# Substitutions in a minibinder against phosphocarrier protein HPr

The target was phosphocarrier protein HPr from Lachnospiraceae.

Target sequence: MKQFDFVVQASVGIHARPAMQLVNLTRKFQSNIKLSYNGNSANAKNIVSVLMLRANQGAEVVFLINGPDEEEAYKQLQEFCETNL

Starting binder sequence: SVVREEFGDFFAFLPEDAREHLYKIIEKAVKTGDEELANALSELLLAFEEMKEKDEEKAAEIVVKYYEEYRKNGGSEVEALRKATEEFKKLQ

Modelled complex:
Amino acid sequence: MKQFDFVVQASVGIHARPAMQLVNLTRKFQSNIKLSYNGNSANAKNIVSVLMLRANQGAEVVFLINGPDEEEAYKQLQEFCETNL
Amino acid sequence: SVVREEFGDFFAFLPEDAREHLYKIIEKAVKTGDEELANALSELLLAFEEMKEKDEEKAAEIVVKYYEEYRKNGGSEVEALRKATEEFKKLQ
Repeated sequence: MKQFDFVVQASVGIHARPAMQLVNLTRKFQSNIKLSYNGNSANAKNIVSVLMLRANQGAEVVFLINGPDEEEAYKQLQEFCETNL
Repeated sequence: SVVREEFGDFFAFLPEDAREHLYKIIEKAVKTGDEELANALSELLLAFEEMKEKDEEKAAEIVVKYYEEYRKNGGSEVEALRKATEEFKKLQ
């Protein structure tokens, strides 16, 4: 299991296109990927659940990654967050 | 509402009655925690957004056609959403 925190920098937050881009990335992996914010969690492969977290700019979110490809998912998700969020 | 705020851009080109019904389905999935319905909605939204980038009017046409046929003939919300998603995937 891999875990990392990230503080959202994008002015639009995890909404609309950044949320779609995130879900498109997470769906490439076999691992379970959970995104948590403010005591709530979402399956990061489900755009409805991700959007309903309502993680705006400044939100501290936590990714939990567990599965056979968790190391690669961890690396790519960290890069995605740094580049796009 | 929160749903209209979060999902409005996805449905902007649909007729108002189709948009309002999709918002109600999303609200239902969130309120009840129906994971199967939420997953079906997620698949539709992703496929719909992909098609919109290629042909926005065709994407709207597919959603409206299958939703209207579902309303006339009955059936489950999940099955209607899956059928619409299948049509998008045939054209991808």

All structures and binding effects were predicted by computation, and none was measured experimentally.

## Asparagine in place of Phe7, glutamate of Leu41, arginine of Leu45, lysine of Glu49

In the starting binder, Phe7 rested on target Val48 and Leu51, Leu41 grazed Val48, Leu45 met Ile47, and Glu49 lay against Met20. The four substitutions were expected to weaken the complex greatly. No reliable binding pose emerged, plausibly because polar and charged groups had replaced hydrophobic ones facing a nonpolar patch. The starting design remained the current lead.

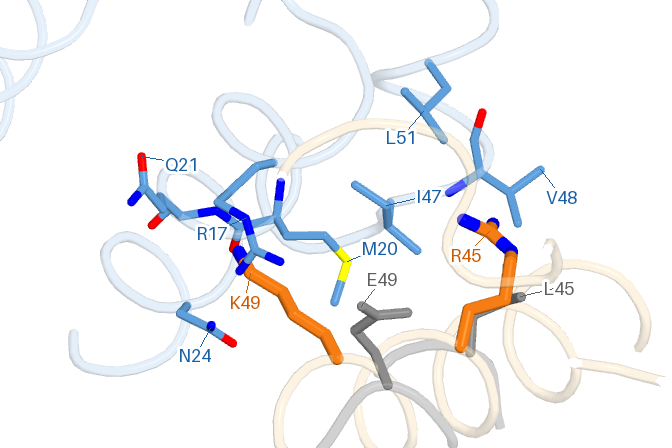
Arginine in place of Leu45 and lysine in place of Glu49 on the earlier pose (old side chains gray, new orange), with target residues including Met20, Ile47 and Leu51 in blue. These views use one predicted model apiece and draw its polar contacts as dashes; the text goes by what most predictions agree on, which may be fewer bonds.

## Tyrosine in place of Leu45

Binder Leu45 touched target Ile47. With tyrosine, predicted affinity stayed about level, and the variant was not kept. The ring also reached target Met20 and Leu51, but binder Leu46 lost target Val23, perhaps offsetting the added packing.

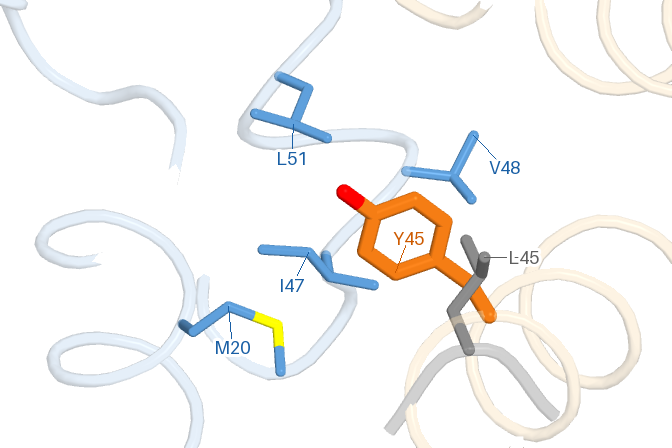
Tyrosine in place of Leu45, with target Met20, Ile47 and Leu51.

## Arginine in place of Leu41

Binder Leu41 only brushed target Val48. With arginine, the binder's modelled hold loosened sharply, and the variant was dropped. The binder could not be placed with confidence, suggesting that a long, charged side chain disturbed either the nonpolar interface or the binder's own packing.

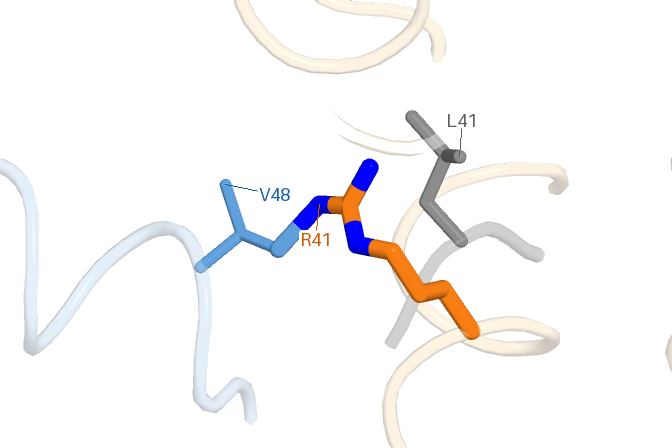
Arginine in place of Leu41, with target Val48.

## Leucine in place of Val2, Glu6 and Ser42, tryptophan in place of Glu49

Binder Val2 contacted target Met52 and Arg54, Glu6 hydrogen-bonded to His15, and Glu49 met Met20. Binder Ser42 sat against target Asn46 and hydrogen-bonded to the Ile47 backbone. The substitutions were expected to weaken the complex severely and were discarded. No credible pose remained. Leucine cannot supply serine's side-chain hydrogen bond, one possible cause among several.

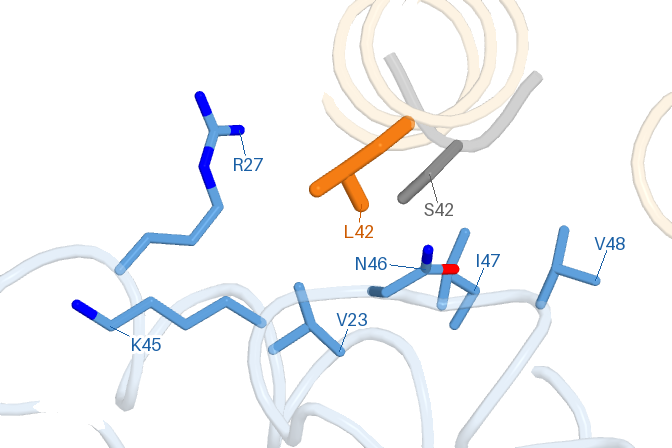
Leucine in place of Ser42, with target Asn46, Ile47 and Val48.

## Valine in place of Phe7, arginine in place of Glu43

Binder Phe7 covered target Val48 and Leu51, while Glu43 formed a salt bridge with target Arg27. Predicted affinity fell steeply, leaving the current lead unchanged. The pose was again uncertain. Valine offered less hydrophobic surface and arginine probably repelled Arg27, but these effects were not separated.

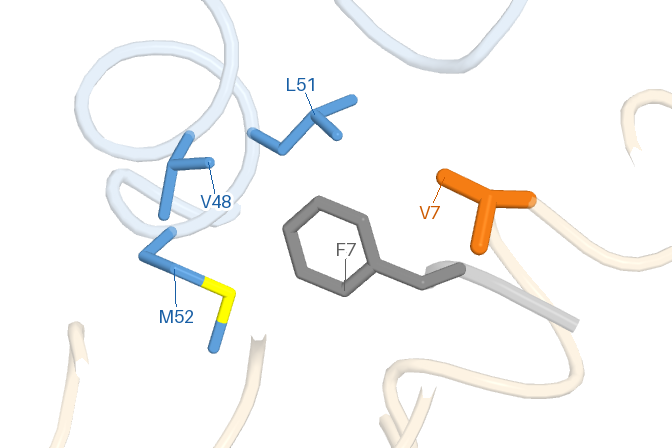
Valine in place of Phe7, with target Val48, Leu51 and Met52.

## Glutamate in place of Asp9, methionine in place of Ala80

Neither original binder residue, in the first and fifth helices respectively, touched the target consistently. With both substitutions, the predicted hold tightened, and the variant became the current lead. Neither new side chain made a steady target contact, so contacts did not explain the gain.

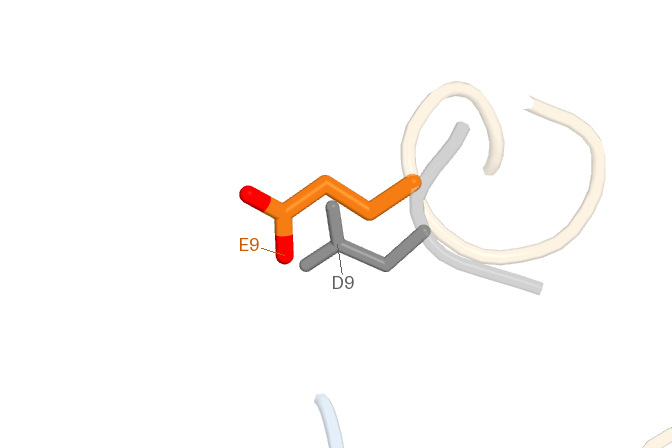
Glutamate in place of Asp9, with no target residue near enough to draw.

## Serine in place of Ala38

Ala38, in the binder's third helix, hydrogen-bonded through its backbone to target Asn46. Serine was expected to strengthen the complex and was carried forward. Ser38 also bonded to Asn46, and its small hydroxyl group probably made a suitable partner for that amide.

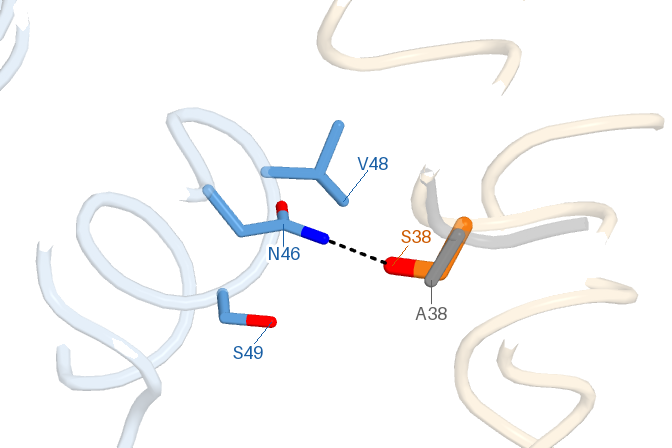
Serine in place of Ala38, with target Asn46, Val48 and Ser49.

## Methionine in place of Glu6

In the current lead, Glu6 hydrogen-bonded to target His15 and formed a salt bridge with target Arg54. Predicted affinity was essentially flat, and the variant was set aside. Methionine lay against target His15 and Leu51, apparently trading polar interactions for packing of similar value.

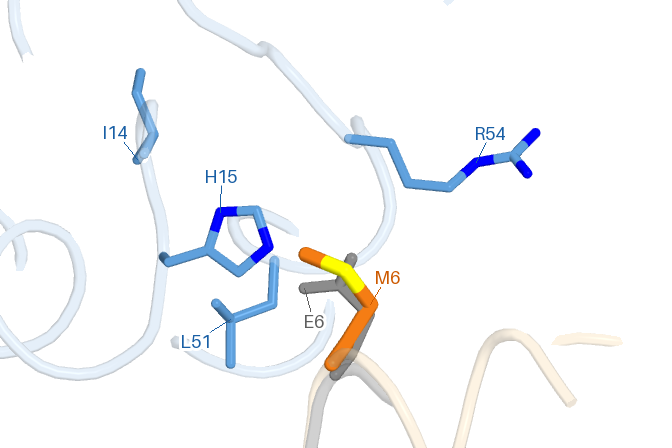
Methionine in place of Glu6, with target His15, Leu51 and Arg54.

## Aspartate in place of Glu5, tyrosine of Glu6, tryptophan of Phe7, methionine of Leu46

Binder Glu5 and Glu6 paired with target Arg54, and Glu6 also bonded to His15. Binder Phe7 touched target Val48, Leu51 and Met52, while Leu46 touched target Met20, Val23, Arg27 and Ile47. The modelled hold loosened greatly, and the current lead stood.

Asp5 made no steady contact, and Tyr6 rested on target Leu51 and Arg54. Binder Trp7 and Val2 lost target Met52, and Met46 lost target Arg27, which gained a hydrogen bond from binder Ser42. Lost salt bridges and reduced packing may both have contributed.

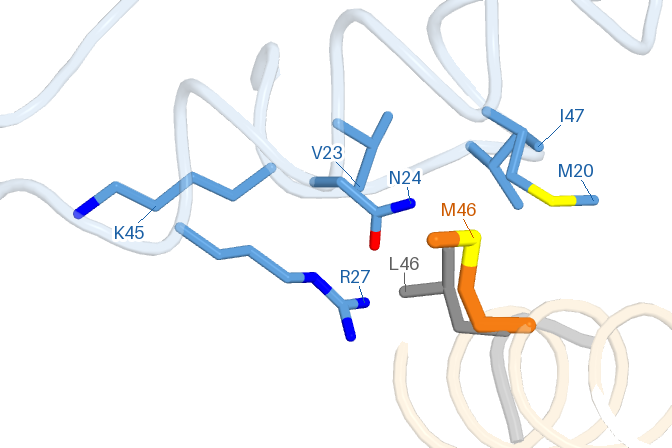
Methionine in place of Leu46, with target Met20, Val23, Arg27 and Ile47.

## Methionine in place of Glu6, phenylalanine of His21, methionine of Phe48, arginine of Lys52

Of these binder residues, only Glu6 steadily engaged the target, at His15 and Arg54. The set was expected to strengthen the complex, and all four substitutions entered the current lead. Met6 packed against target Leu51, binder Glu5 lost its salt bridge, and the other three new residues made no lasting target contact. Because Met6 alone had been neutral, the gain presumably required at least one of those three, perhaps through the binder's internal packing.

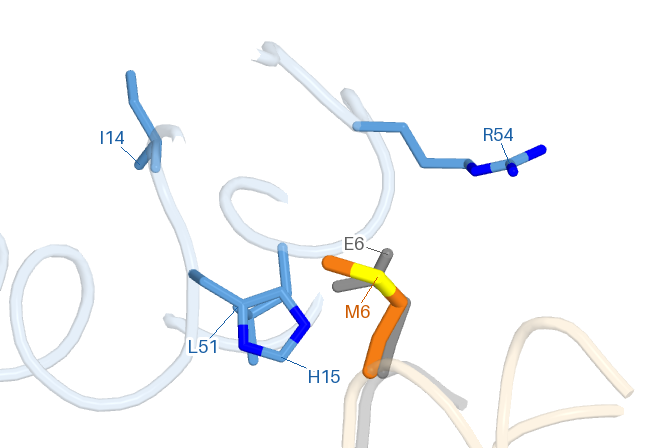
Methionine in place of Glu6, with target Ile14, His15, Leu51 and Arg54.

## Tyrosine in place of Val2, tryptophan in place of Leu45

Binder Val2 met target Met52 and Arg54, and Leu45 met target Ile47. Predicted affinity dropped sharply, and the pair was rejected. Both rings kept those contacts and reached target Leu51, Tyr2 by a hydrogen bond to its backbone. However, binder Phe10 lost Leu51, and Glu9 lost a contact it had by then acquired with target Ala16. The added bulk may have displaced the binder's first helix.

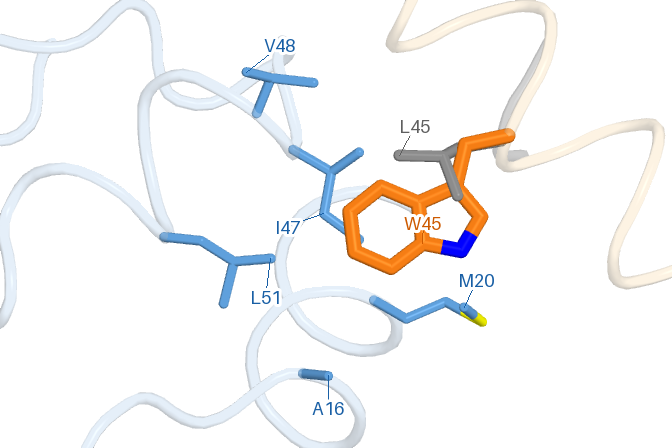
Tryptophan in place of Leu45, with target Met20, Ile47 and Leu51.

## Leucine in place of Glu5, tyrosine of Met6, phenylalanine of Glu9, isoleucine of Phe10

Binder Glu5 skimmed target His15 and Arg54, Met6 touched Leu51, Glu9 touched Ala16, and Phe10 spanned Ala16, Met20 and Leu51. The computed hold loosened, and the variant was not kept.

Leu5 grazed target His15, Phe9 retained Ala16, and Tyr6 packed against target Leu51 and Arg54 while hydrogen-bonding to Asn56. Binder Ile10 lost target Leu51 and Val2 lost Met52, which possibly outweighed the new contacts.

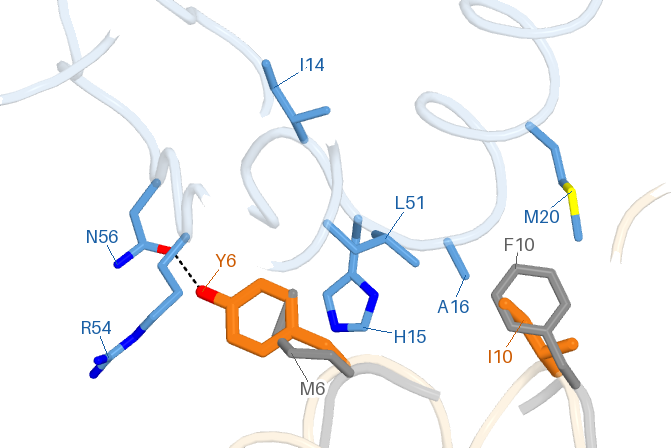
Tyrosine in place of Met6 and isoleucine in place of Phe10, with target Ala16, Met20, Leu51, Arg54 and Asn56.

## Valine in place of Ile25

Ile25, in the binder's second helix, had no persistent target contact. Valine was expected to leave the complex about unchanged and was not adopted. It too made no steady contact, and the slightly smaller side chain seemed tolerated.

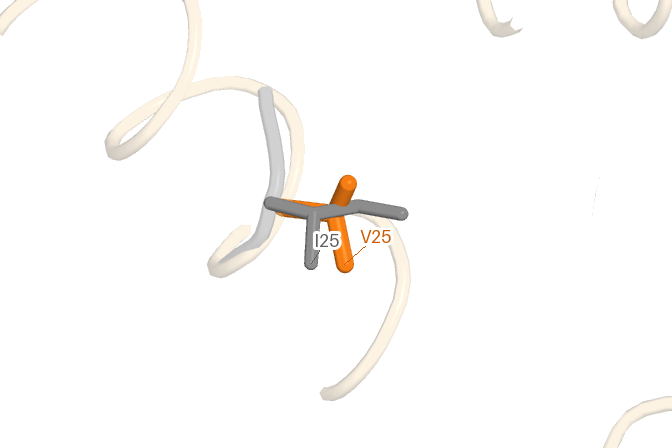
Valine in place of Ile25, with no target residue near enough to draw.

## Leucine in place of Met6, threonine in place of Ser38

Binder Met6 touched target Leu51, and Ser38 bonded to target Asn46. Predicted affinity held roughly steady, and the current lead was retained. Leu6 instead met target Met52 and Arg54, Thr38 exchanged the hydrogen bond for packing on target Val48, and binder Val2 lost Met52. New packing may have balanced the losses.

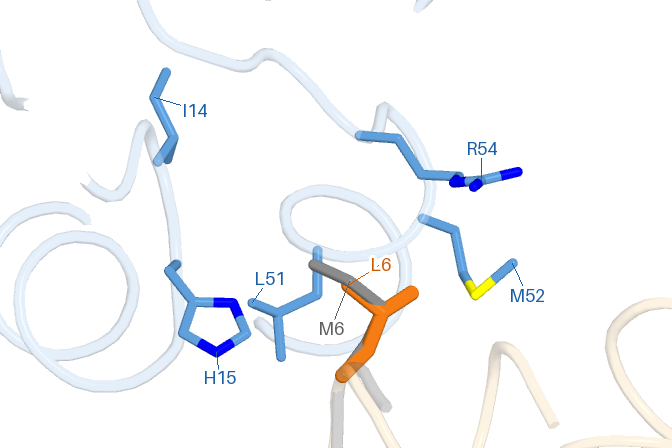
Leucine in place of Met6, with target Leu51, Met52 and Arg54.

## Methionine in place of Asn39 and Ser42

Binder Asn39 hydrogen-bonded to target Asn46, while Ser42 touched that residue and bonded to the target's Ile47 backbone. With two methionines, the predicted hold loosened greatly, and the variant was discarded.

Met39 lay against target Asn46, and Met42 against Val23, Arg27 and Ile47, but both hydrogen bonds vanished, as did that of binder Ser38. Although binder Leu41 gained packing on target Val48, Phe10 lost Leu51, Leu46 lost Val23, and binder Arg52 approached the like-charged target Arg17. Nonpolar bulk appeared to be a poor replacement for the hydrogen-bond cluster.

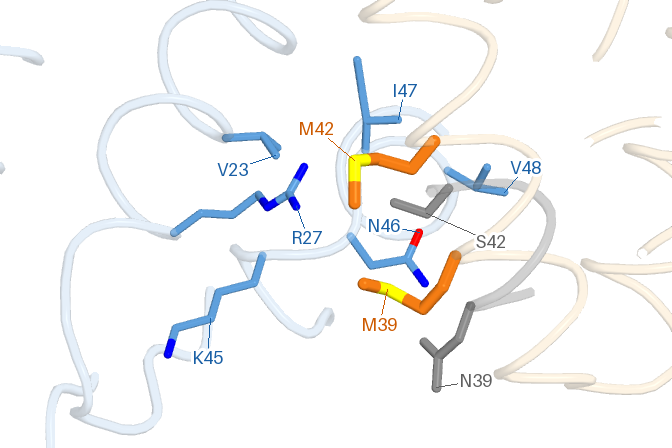
Methionine in place of Asn39 and Ser42, with target Val23, Arg27, Asn46 and Ile47.

## Glutamate in place of Met6, asparagine of Phe10, alanine of Ser38 and Met80

Binder Met6 touched target Leu51, Phe10 covered Ala16, Met20 and Leu51, and Ser38 bonded to Asn46, while binder Met80 had no steady contact. The substitutions were expected to weaken the complex greatly and were not kept.

Glu6, Asn10 and Ala38 only grazed the target, and Ala80 still lacked a steady contact. Binder Phe7 lost target Val48 and Met52, and Glu9 lost Ala16, although Leu41 gained packing on Val48 and Glu49 a salt bridge with target Arg17. Removing the Phe10 ring probably mattered, but three earlier substitutions were reversed alongside it.

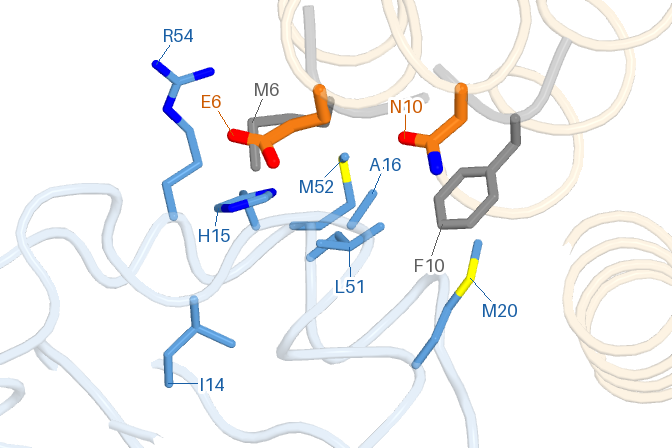
Glutamate in place of Met6 and asparagine in place of Phe10, with target His15, Ala16, Met20 and Leu51.

## The final design and the target's preferences

The best design carried Met6, Glu9, Phe21, Ser38, Met48, Arg52 and Met80. It was predicted to bind far better than the starting design, with a confidently modelled interface.

Final binder sequence: SVVREMFGEFFAFLPEDAREFLYKIIEKAVKTGDEELSNALSELLLAMEEMREKDEEKAAEIVVKYYEEYRKNGGSEVEMLRKATEEFKKLQ

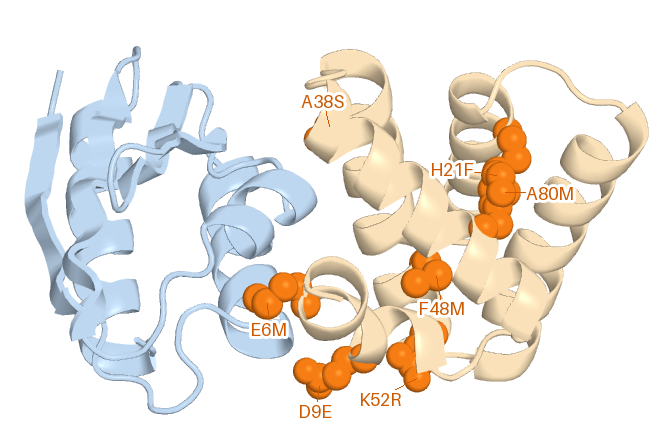
The final complex, with the target pale blue, the binder pale orange and side chains that differ from the start as orange spheres.

The predictions favored hydrophobic cover for the target's nonpolar surface. Binder Phe7 and Phe10 together spanned target Ala16, Met20, Val48, Leu51 and Met52, supported by binder Val2, Met6 and Val30. Binder Leu45 and Leu46 extended that cover to target Ile47 and Val23. Alongside it, the predictions favored small polar side chains at binder positions 38, 39 and 42, bonding to target Asn46 and the Ile47 backbone, and retained the acidic Glu43 opposite target Arg27. Ser38 was the only gain traced to a single substitution, and the others came from groups lying largely away from the interface.

Binder position 6 tolerated glutamate, methionine or, alongside Thr38, leucine, and position 45 tolerated tyrosine. The predictions favored avoiding arginine at position 41. On the weaker evidence of combined substitutions, they also argued against shrinking Phe7 or Phe10, placing large nonpolar groups at 39 and 42, adding positive charge at 43 or 45, and putting large rings at both 2 and 45.